# Substitutions in a minibinder against a Plantibacter WXG100 protein

The binder covers a long, mostly helical surface of a WXG100 family type VII secretion target from Plantibacter. Leucines and other aliphatic and aromatic side chains run along this surface, interspersed with threonines and some charged residues. The binder has 79 residues and lays two helices against it.

Target sequence: MANINVNYSEIKQAAVNLTTGKGEVETTLNRLQTLINNLVSSGFQTDTASGTFNETYTAFTQSATVTIQHLDKLSGYLNNAVTTLEQTDAALAAGAGQ

Starting binder sequence: MKEAFKQAGLLAKSAQKLYELGVELAKGDDEAMAAVQELRDLTQTNINILADILNRVKSLEKRINARRISLGLEPMSKN

Here is the predicted structure of the unmutated complex.
């Protein structure tokens, strides 16, 4: 069985990257909403009576929101994984010191 | 993790449809067409960022679970 080495710094950086990625998606969603609002003010037709544009935009926003919620869960998942491994490694080191 | 990849796939599908509908609605209006291109760029940027993050986490999850198994722990749950 091959030894598996886990770099805790790499895992902590991945959690930071998730938070940064979430912020970038939220910023982009806000810009998208502003873009749609400007188009509607200019007379761009987005109502559901003429097509599925509004429905498709709603579906995109809904899917992005759910994905962001999963990023929050993944951040907690990574933090728990690091905490558990740090505690396990500390316990093993203490036993080895005896 | 499987649910997050499913949602990322739904984003790609809706982003493509939104672009196609936007192009049709903006036909003959150069300013509206430019806005639709920006919309396409923004939605593609979202998808690329999320896909990259999800792939990196999947790789790390495999490494974490291998370490847990080597220590006599149960692998973390599949979600």
């Amino acid at each position: 069985m091959a030894n598996i080495n886990v770099n805790y710094s790499e895992i902590k950086q991945a959690a930071v990257n998730l938070t940064t990625g979430k912020g970038e998606v939220e910023t982009t969603l806000n810009r998208l909403q502003t873009l749609i609002n400007n188009l509607v003010s200019s007379g761009f037709q987005t109502d559901t009576a003429s097509g599925t544009f509004n429905e498709t935009y709603t579906a995109f926003t809904q899917s992005a929101t759910v994905t962001i919620q999963h990023l929050d869960k993944l951040s907690g998942y990574l933090n728990n994984a690091v905490t558990t491994l740090e505690q396990t490694d500390a316990a093993l080191a203490a036993g080895a010191g005896q | 993790m499987k649910e997050a990849f499913k949602q990322a796939g739904l984003l790609a599908k809706s982003a493509q449809k939104l672009y196609e509908l936007g192009v049709e609605l903006a036909k003959g209006d150069d300013e509206a067409m430019a806005a639709v291109q920006e919309l396409r760029d923004l939605t593609q940027t979202n998808i690329n960022i999320l896909a990259d993050i999800l792939n990196r986490v999947k790789s790390l999850e495999k490494r974490i679970n291998a370490r847990r198994i080597s220590l006599g722990l149960e692998p973390m749950s599949k979600n």

The binder's first helix runs from target H70 past F60 to F53 and F44. Its second helix follows target L39, L32, V25 and L18, then reaches E10, Y77 and D89 at the far end of the site.

All structures and effects described here are computed rather than measured, and come from comparing predicted interfaces. Each mutant is made from the incumbent, the best design up to that point, and is judged against it.

## A8L

Replacing binder A8 with leucine gives a predicted gain in binding. This position in the first helix only grazes target T67, as either alanine or leucine. The new contacts appear elsewhere: binder Q7 forms a hydrogen bond to target S63, and binder I49 meets target V25. The larger side chain may adjust how the helices sit, but its own contacts do not explain the gain. A8L is carried forward.

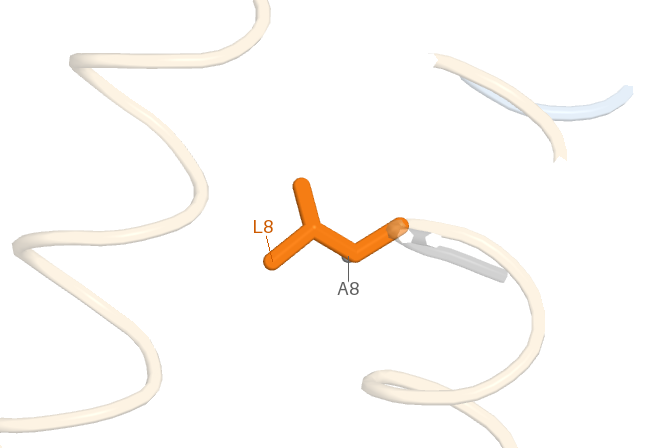
Binder A8L, with the old side chain in gray and the new one in orange; target residues are blue in close-ups, though none is near enough to be drawn here. These views use one predicted model apiece and draw its polar contacts as dashes; the discussion ignores those that don't recur across predictions.

## T43Y

T43Y, in the binder's second helix, is predicted to diminish binding greatly. The threonine rests against target L32 and F60, whereas the tyrosine mutant cannot be placed on the target with confidence, so its contacts are unknown. A plausible inference is that a long, rigid ring with a polar tip fits poorly in the space that compact threonine occupies. The incumbent keeps T43.

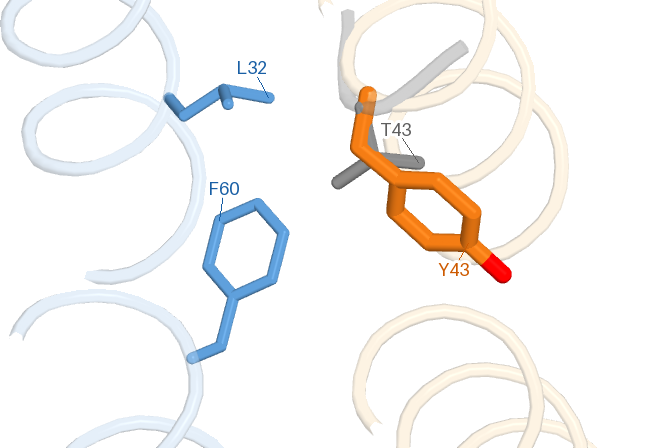
Binder T43Y beside target L32 and F60.

## M1V

Valine in place of binder M1 brings a predicted loss. From the loop at the start of the chain, methionine lies against target L74. Valine hardly reaches that leucine, and the hydrogen bond from binder Q7 to target S63 also disappears. Both side chains are hydrophobic, so the difference probably lies in methionine's length and flexibility. M1 stays.

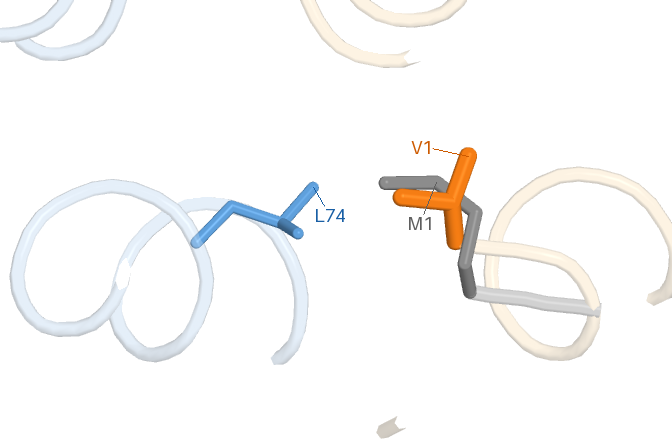
The M1V substitution in the binder, with target L74.

## K17T

The K17T mutant is predicted to bind less well than the incumbent. Lysine and threonine both contact target T56 from the binder's first helix, so the contacts leave the loss unexplained. Threonine branches at its beta carbon and is generally less favorable in a helix than lysine, which may contribute. The substitution is dropped.

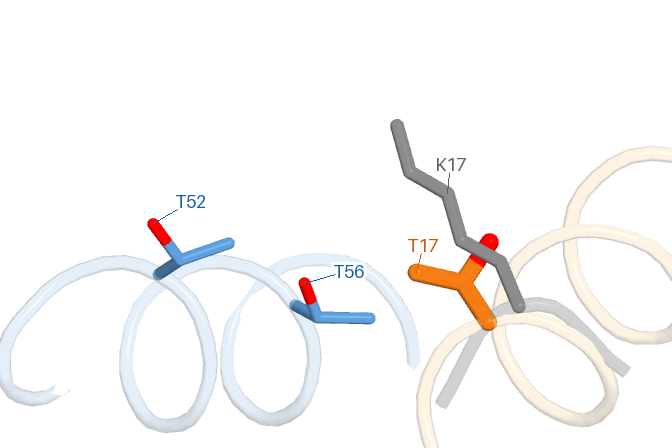
Binder K17T with target T52 and T56.

## A35V

A predicted loss follows from A35V, early in the binder's second helix. Alanine touches target L39, and valine keeps that contact while adding target L35. Farther along the helix, however, binder I49 parts from target V25. The added bulk may shift the helix enough to trade a local contact for a more distant one. Alanine is retained.

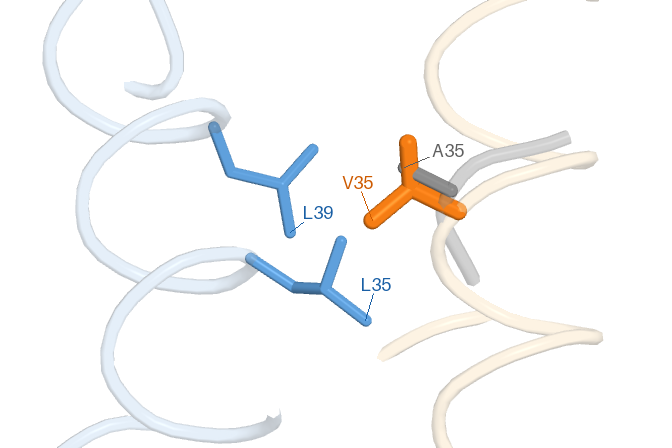
Binder A35V next to target L35 and L39.

## T43N

Changing binder T43 to asparagine is predicted to diminish binding. Threonine spans target L32 and F60, while asparagine holds only F60. The two are similar in size, but asparagine presents a polar amide and has no methyl group. This suggests that threonine's branched shape and small nonpolar surface suit these hydrophobic neighbors. The incumbent is unchanged.

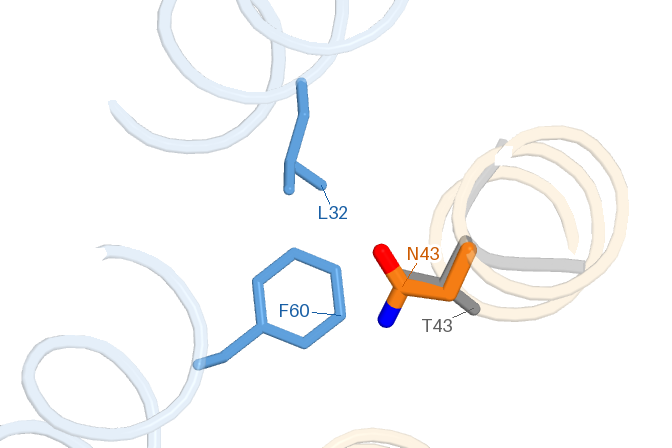
Target L32 and F60 around the binder's T43N substitution.

## S70A

S70A leaves predicted binding about level. The serine, near the end of the binder's second helix, has no consistent partner on the target, and alanine only brushes target I4. Elsewhere, the salt bridge from binder E38 to target R31 and the hydrogen bond from binder N46 to target T28 are lost. The level result hints that neither polar link is decisive. With no clear advantage for alanine, S70 stays.

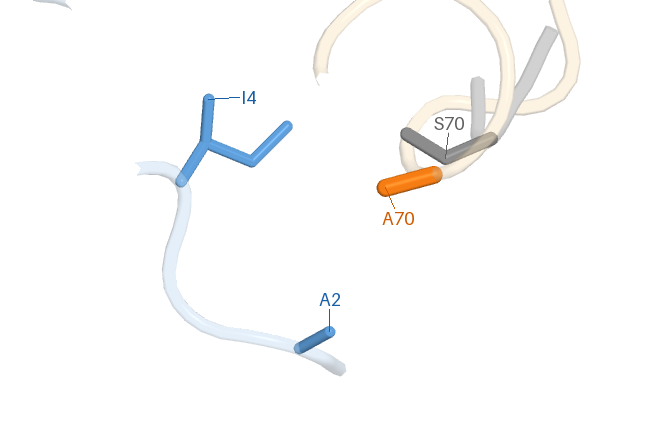
Binder S70A with target A2 and I4.

## L54D

Aspartate at binder L54 causes a large predicted loss. The leucine, in the second helix, makes only marginal contact with target L71, and aspartate makes no lasting contact at all. The changes spread widely: binder A4 leaves target H70 and binder N46 loses its hydrogen bond to target T28, while binder L39 and L60 pick up target I36 and A14, respectively.

A charge in partly buried, hydrophobic surroundings probably disturbs the binder's own packing or its seating on the target. A residue can therefore matter even when its direct contact is sparse. L54 is kept.

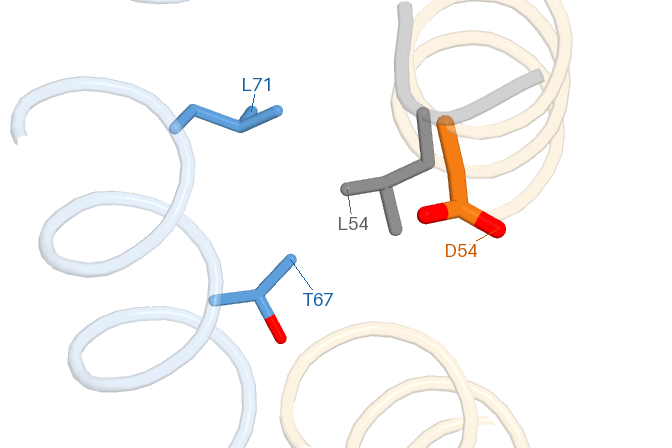
Binder L54D, shown with target T67 and L71.

## L18S

Binding is predicted to fall sharply with the binder substitution L18S. From the first helix, leucine nestles among target F53, T56 and Y57. Serine is left with faint contact to F53 and T56 and none to Y57. Binder L39 gains contacts with target L35 and I36, but these do not compensate. The likely cause is that a small hydroxyl side chain cannot cover the aromatic patch that leucine shields from water. The leucine remains.

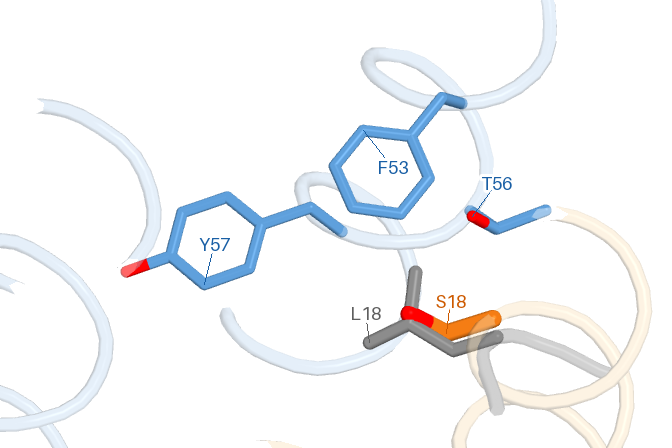
Binder L18S facing target F53, T56 and Y57.

## M1W

Tryptophan at binder M1 produces a predicted loss. It lies against target L74 just as methionine does, so the contacts offer no clear reason. Taken with M1V, the result suggests that hydrophobicity alone is insufficient here, and that a flexible, unbranched chain adapts better than a short branch or a rigid ring. Methionine is again retained.

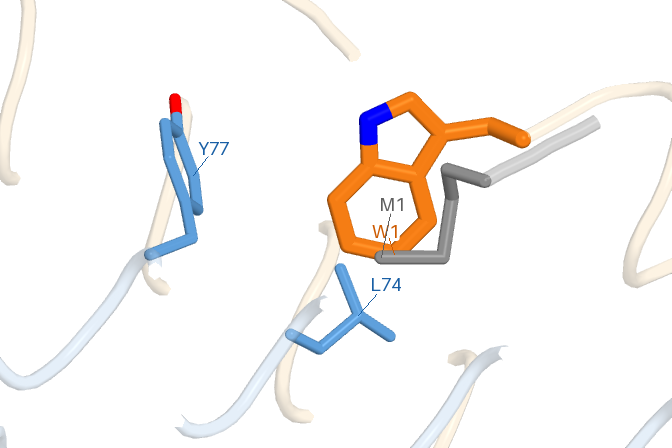
Binder M1W alongside target L74 and Y77.

## L42Q

The L42Q mutant shows a large predicted loss. In the incumbent, this leucine in the binder's second helix sits against target R31 and L32. With glutamine, no reliable arrangement of the complex emerges, and there are no new contacts to interpret. Leucine probably supplies nonpolar cover for target L32 and the hydrocarbon stem of R31, which an amide would provide poorly. The substitution is not kept.

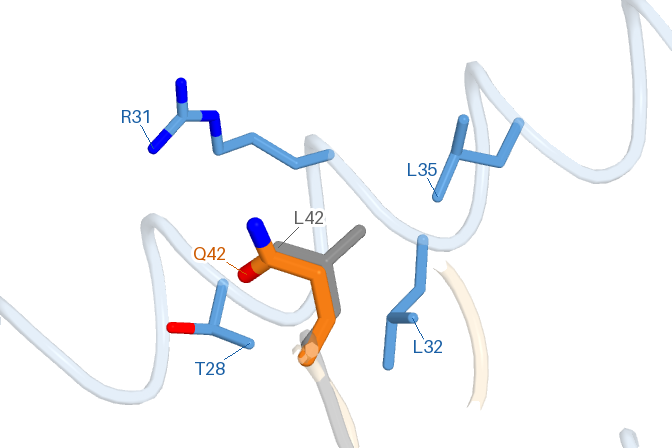
Binder L42Q among target T28, R31, L32 and L35.

## L11M

L11M, in the binder's first helix, is predicted to boost binding. Methionine contacts target F60, S63 and A64, the same partners as leucine, and the hydrogen bond from binder N46 to target T28 is lost. No added contact accounts for the gain. The more flexible side chain may simply conform better to the surface formed by a phenyl ring and its small neighbors. The incumbent now carries A8L and L11M.

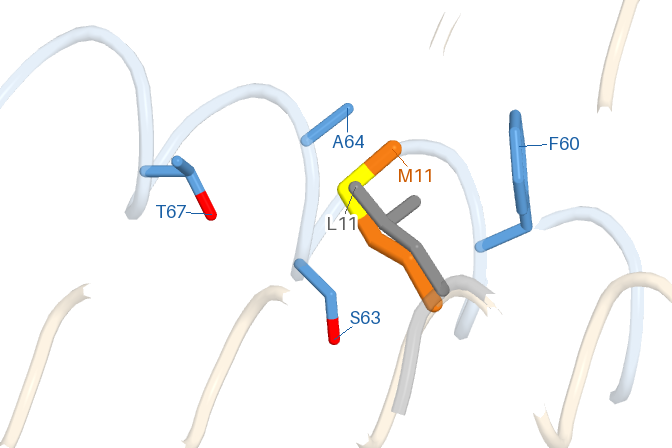
Binder L11M with target F60, S63, A64 and T67.

## T43L

Putting leucine at binder T43 results in a predicted loss. Contacts with target L32 and F60 persist, and binder R63 gains a hydrogen bond to the backbone of target N5, so the contacts alone do not reveal the cost. Since a more hydrophobic residue does not help beside these hydrophobic partners, shape may count for more than nonpolar character at this position. T43 stays.

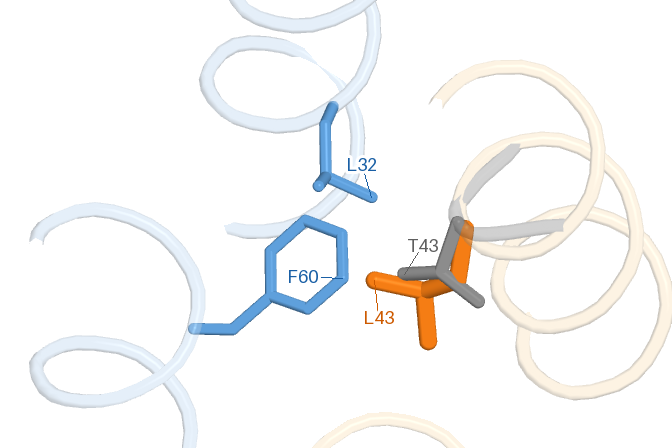
The binder's T43L substitution, with target L32 and F60.

## N46I

A predicted gain comes with N46I in the binder's second helix. The incumbent's asparagine touches target T28, though it no longer hydrogen-bonds to it. Isoleucine keeps that contact and extends to target L29 and F60. Binder R63 also gains a hydrogen bond to the backbone of target N5.

That bond appeared with T43L too, without an overall benefit, so the local packing is the likelier explanation. A nonpolar side chain replaces an amide and bridges hydrophobic residues from separate helical stretches of the target. N46I joins A8L and L11M in the incumbent.

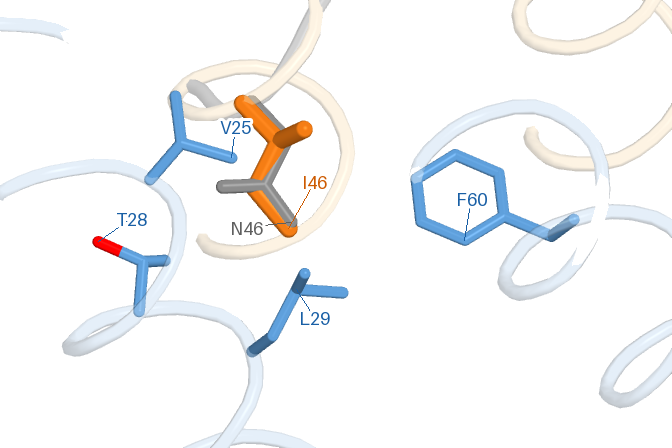
Binder N46I amid target V25, T28, L29 and F60.

## T43W

Tryptophan in place of binder T43 is predicted to diminish binding. It retains target L32 and F60 and also reaches F53. In addition, binder L18 meets target F60, and binder L39 meets target L35 and I36. The broader contact does not explain the loss, although accommodating the ring may impose strain.

Tryptophan is larger than tyrosine yet costs less, albeit in a different incumbent, so size alone seems not to order the variants here. Threonine's particular fit is the simplest reading of them all, and it is kept.

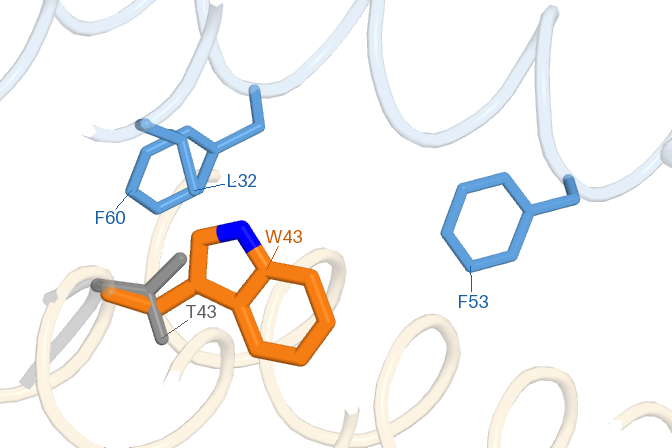
Binder T43W with target L32, F53 and F60.

## L60N

Predicted binding is essentially unchanged by L60N. Late in the binder's second helix, leucine contacts target E10 and I11, while asparagine keeps only I11. Binder L54, V57 and I64 gain contacts with target L71, L78 and L85, respectively. Meanwhile binder E61 no longer rests against target Y77, and binder R63 loses its bond to the backbone of target N5. These shifts may roughly cancel. The incumbent keeps L60.

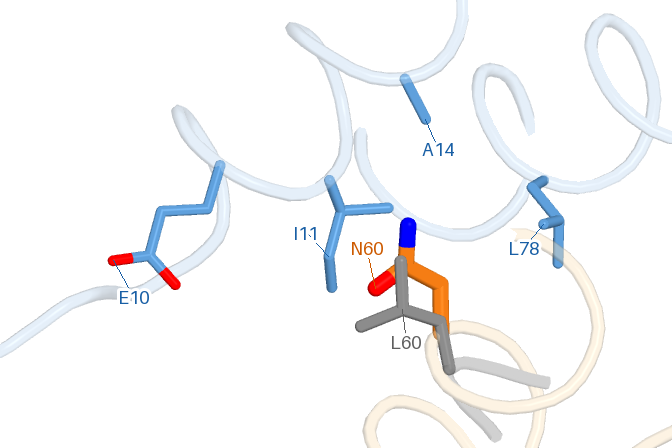
Binder L60N near target E10, I11, A14 and L78.

## L42D

Substituting aspartate for binder L42 leads to a large predicted loss. Like leucine, aspartate contacts target T28, R31 and L32, and it adds a salt bridge to R31. However, binder T45 loses contact with target T28, and binder E61 loses its packing against target Y77.

The ion pair probably cannot repay the cost of stripping water from a carboxylate beside target L32. Together with L42Q, this points to a need for nonpolar surface at the position, even with an arginine close by. L42 is retained.

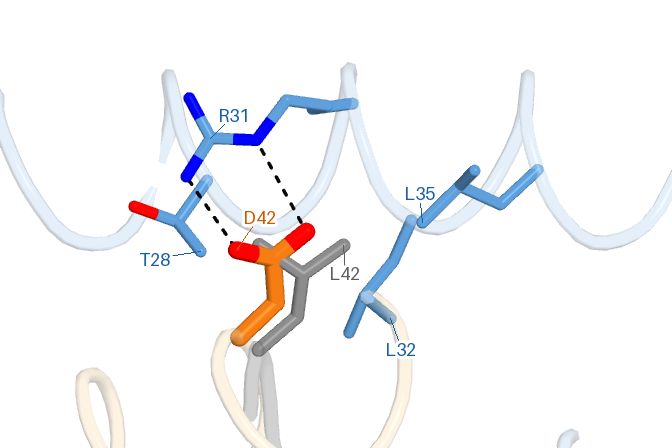
Target T28, R31, L32 and L35 around binder L42D.

## I53K

Lysine at binder I53 is predicted to boost binding. From the second helix, isoleucine contacts target L18, G21 and L71, whereas lysine keeps only L18. Other binder residues gain partners: L39 meets target I36, I49 meets target E24, and L54 settles against target L71.

The lysine forms no modelled salt bridge, so the gain cannot be assigned to a specific charge pair. Its flexible stem may maintain contact with target L18 while letting the rest of the helix sit more favorably. I53K is carried forward.

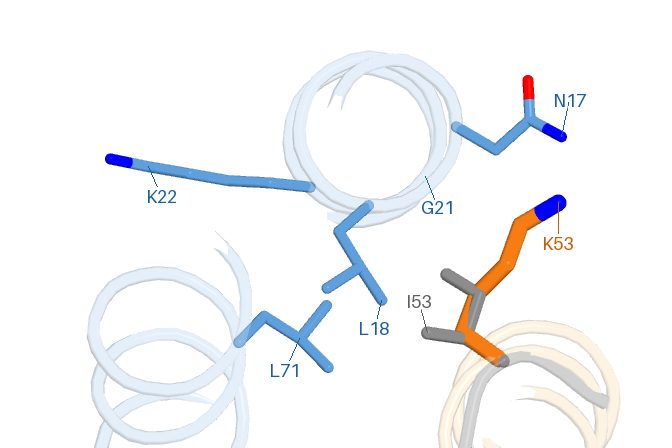
Binder I53K with target N17, L18, G21, K22 and L71.

## The resulting design

The best design in the series combines A8L, L11M, N46I and I53K. It shows a large predicted gain over the starting binder, and its interface is modelled with confidence.

Final binder sequence: MKEAFKQLGLMAKSAQKLYELGVELAKGDDEAMAAVQELRDLTQTIINILADKLNRVKSLEKRINARRISLGLEPMSKN

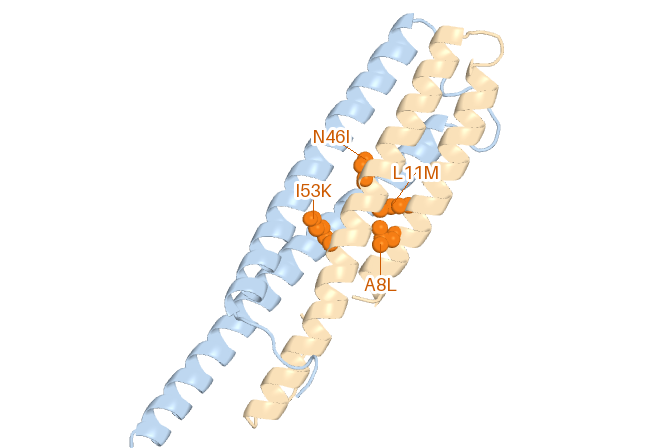
The whole final complex, with the target in pale blue, the binder in pale orange and the side chains changed by A8L, L11M, N46I and I53K as orange spheres.

## What this target wants from a binder

The predictions favor well-fitted hydrophobic cover for the target surface around L29, L32, F53, Y57 and F60. On the binder's first helix, that means leucine at position 18 and flexible methionine at 11. On the second, it means leucine at 42 and isoleucine at 46, with compact threonine at 43 preferred over every alternative tried. Farther along, leucine at 54 lies against target L71 and appears to matter more than its sparse contact suggests.

Around this core, the predictions favor binder methionine at 1, leucine at 8, alanine at 35 and lysine at 17 and 53. The benefits at 8 and 53 seem to be indirect. Binder positions 60 and 70 each tolerate the one substitution tried. In the final model, binder Q7 hydrogen-bonds to target S63, and binder R63 and R67 form salt bridges with target E10 and D89, respectively, although no mutant isolates their value.

Above all, the predictions argue against polar or acidic replacements for the binder leucines at 18, 42 and 54, even where a salt bridge becomes available. They also disfavor added bulk at binder positions 35 and 43, where a side chain can touch more of the target and still lower predicted binding.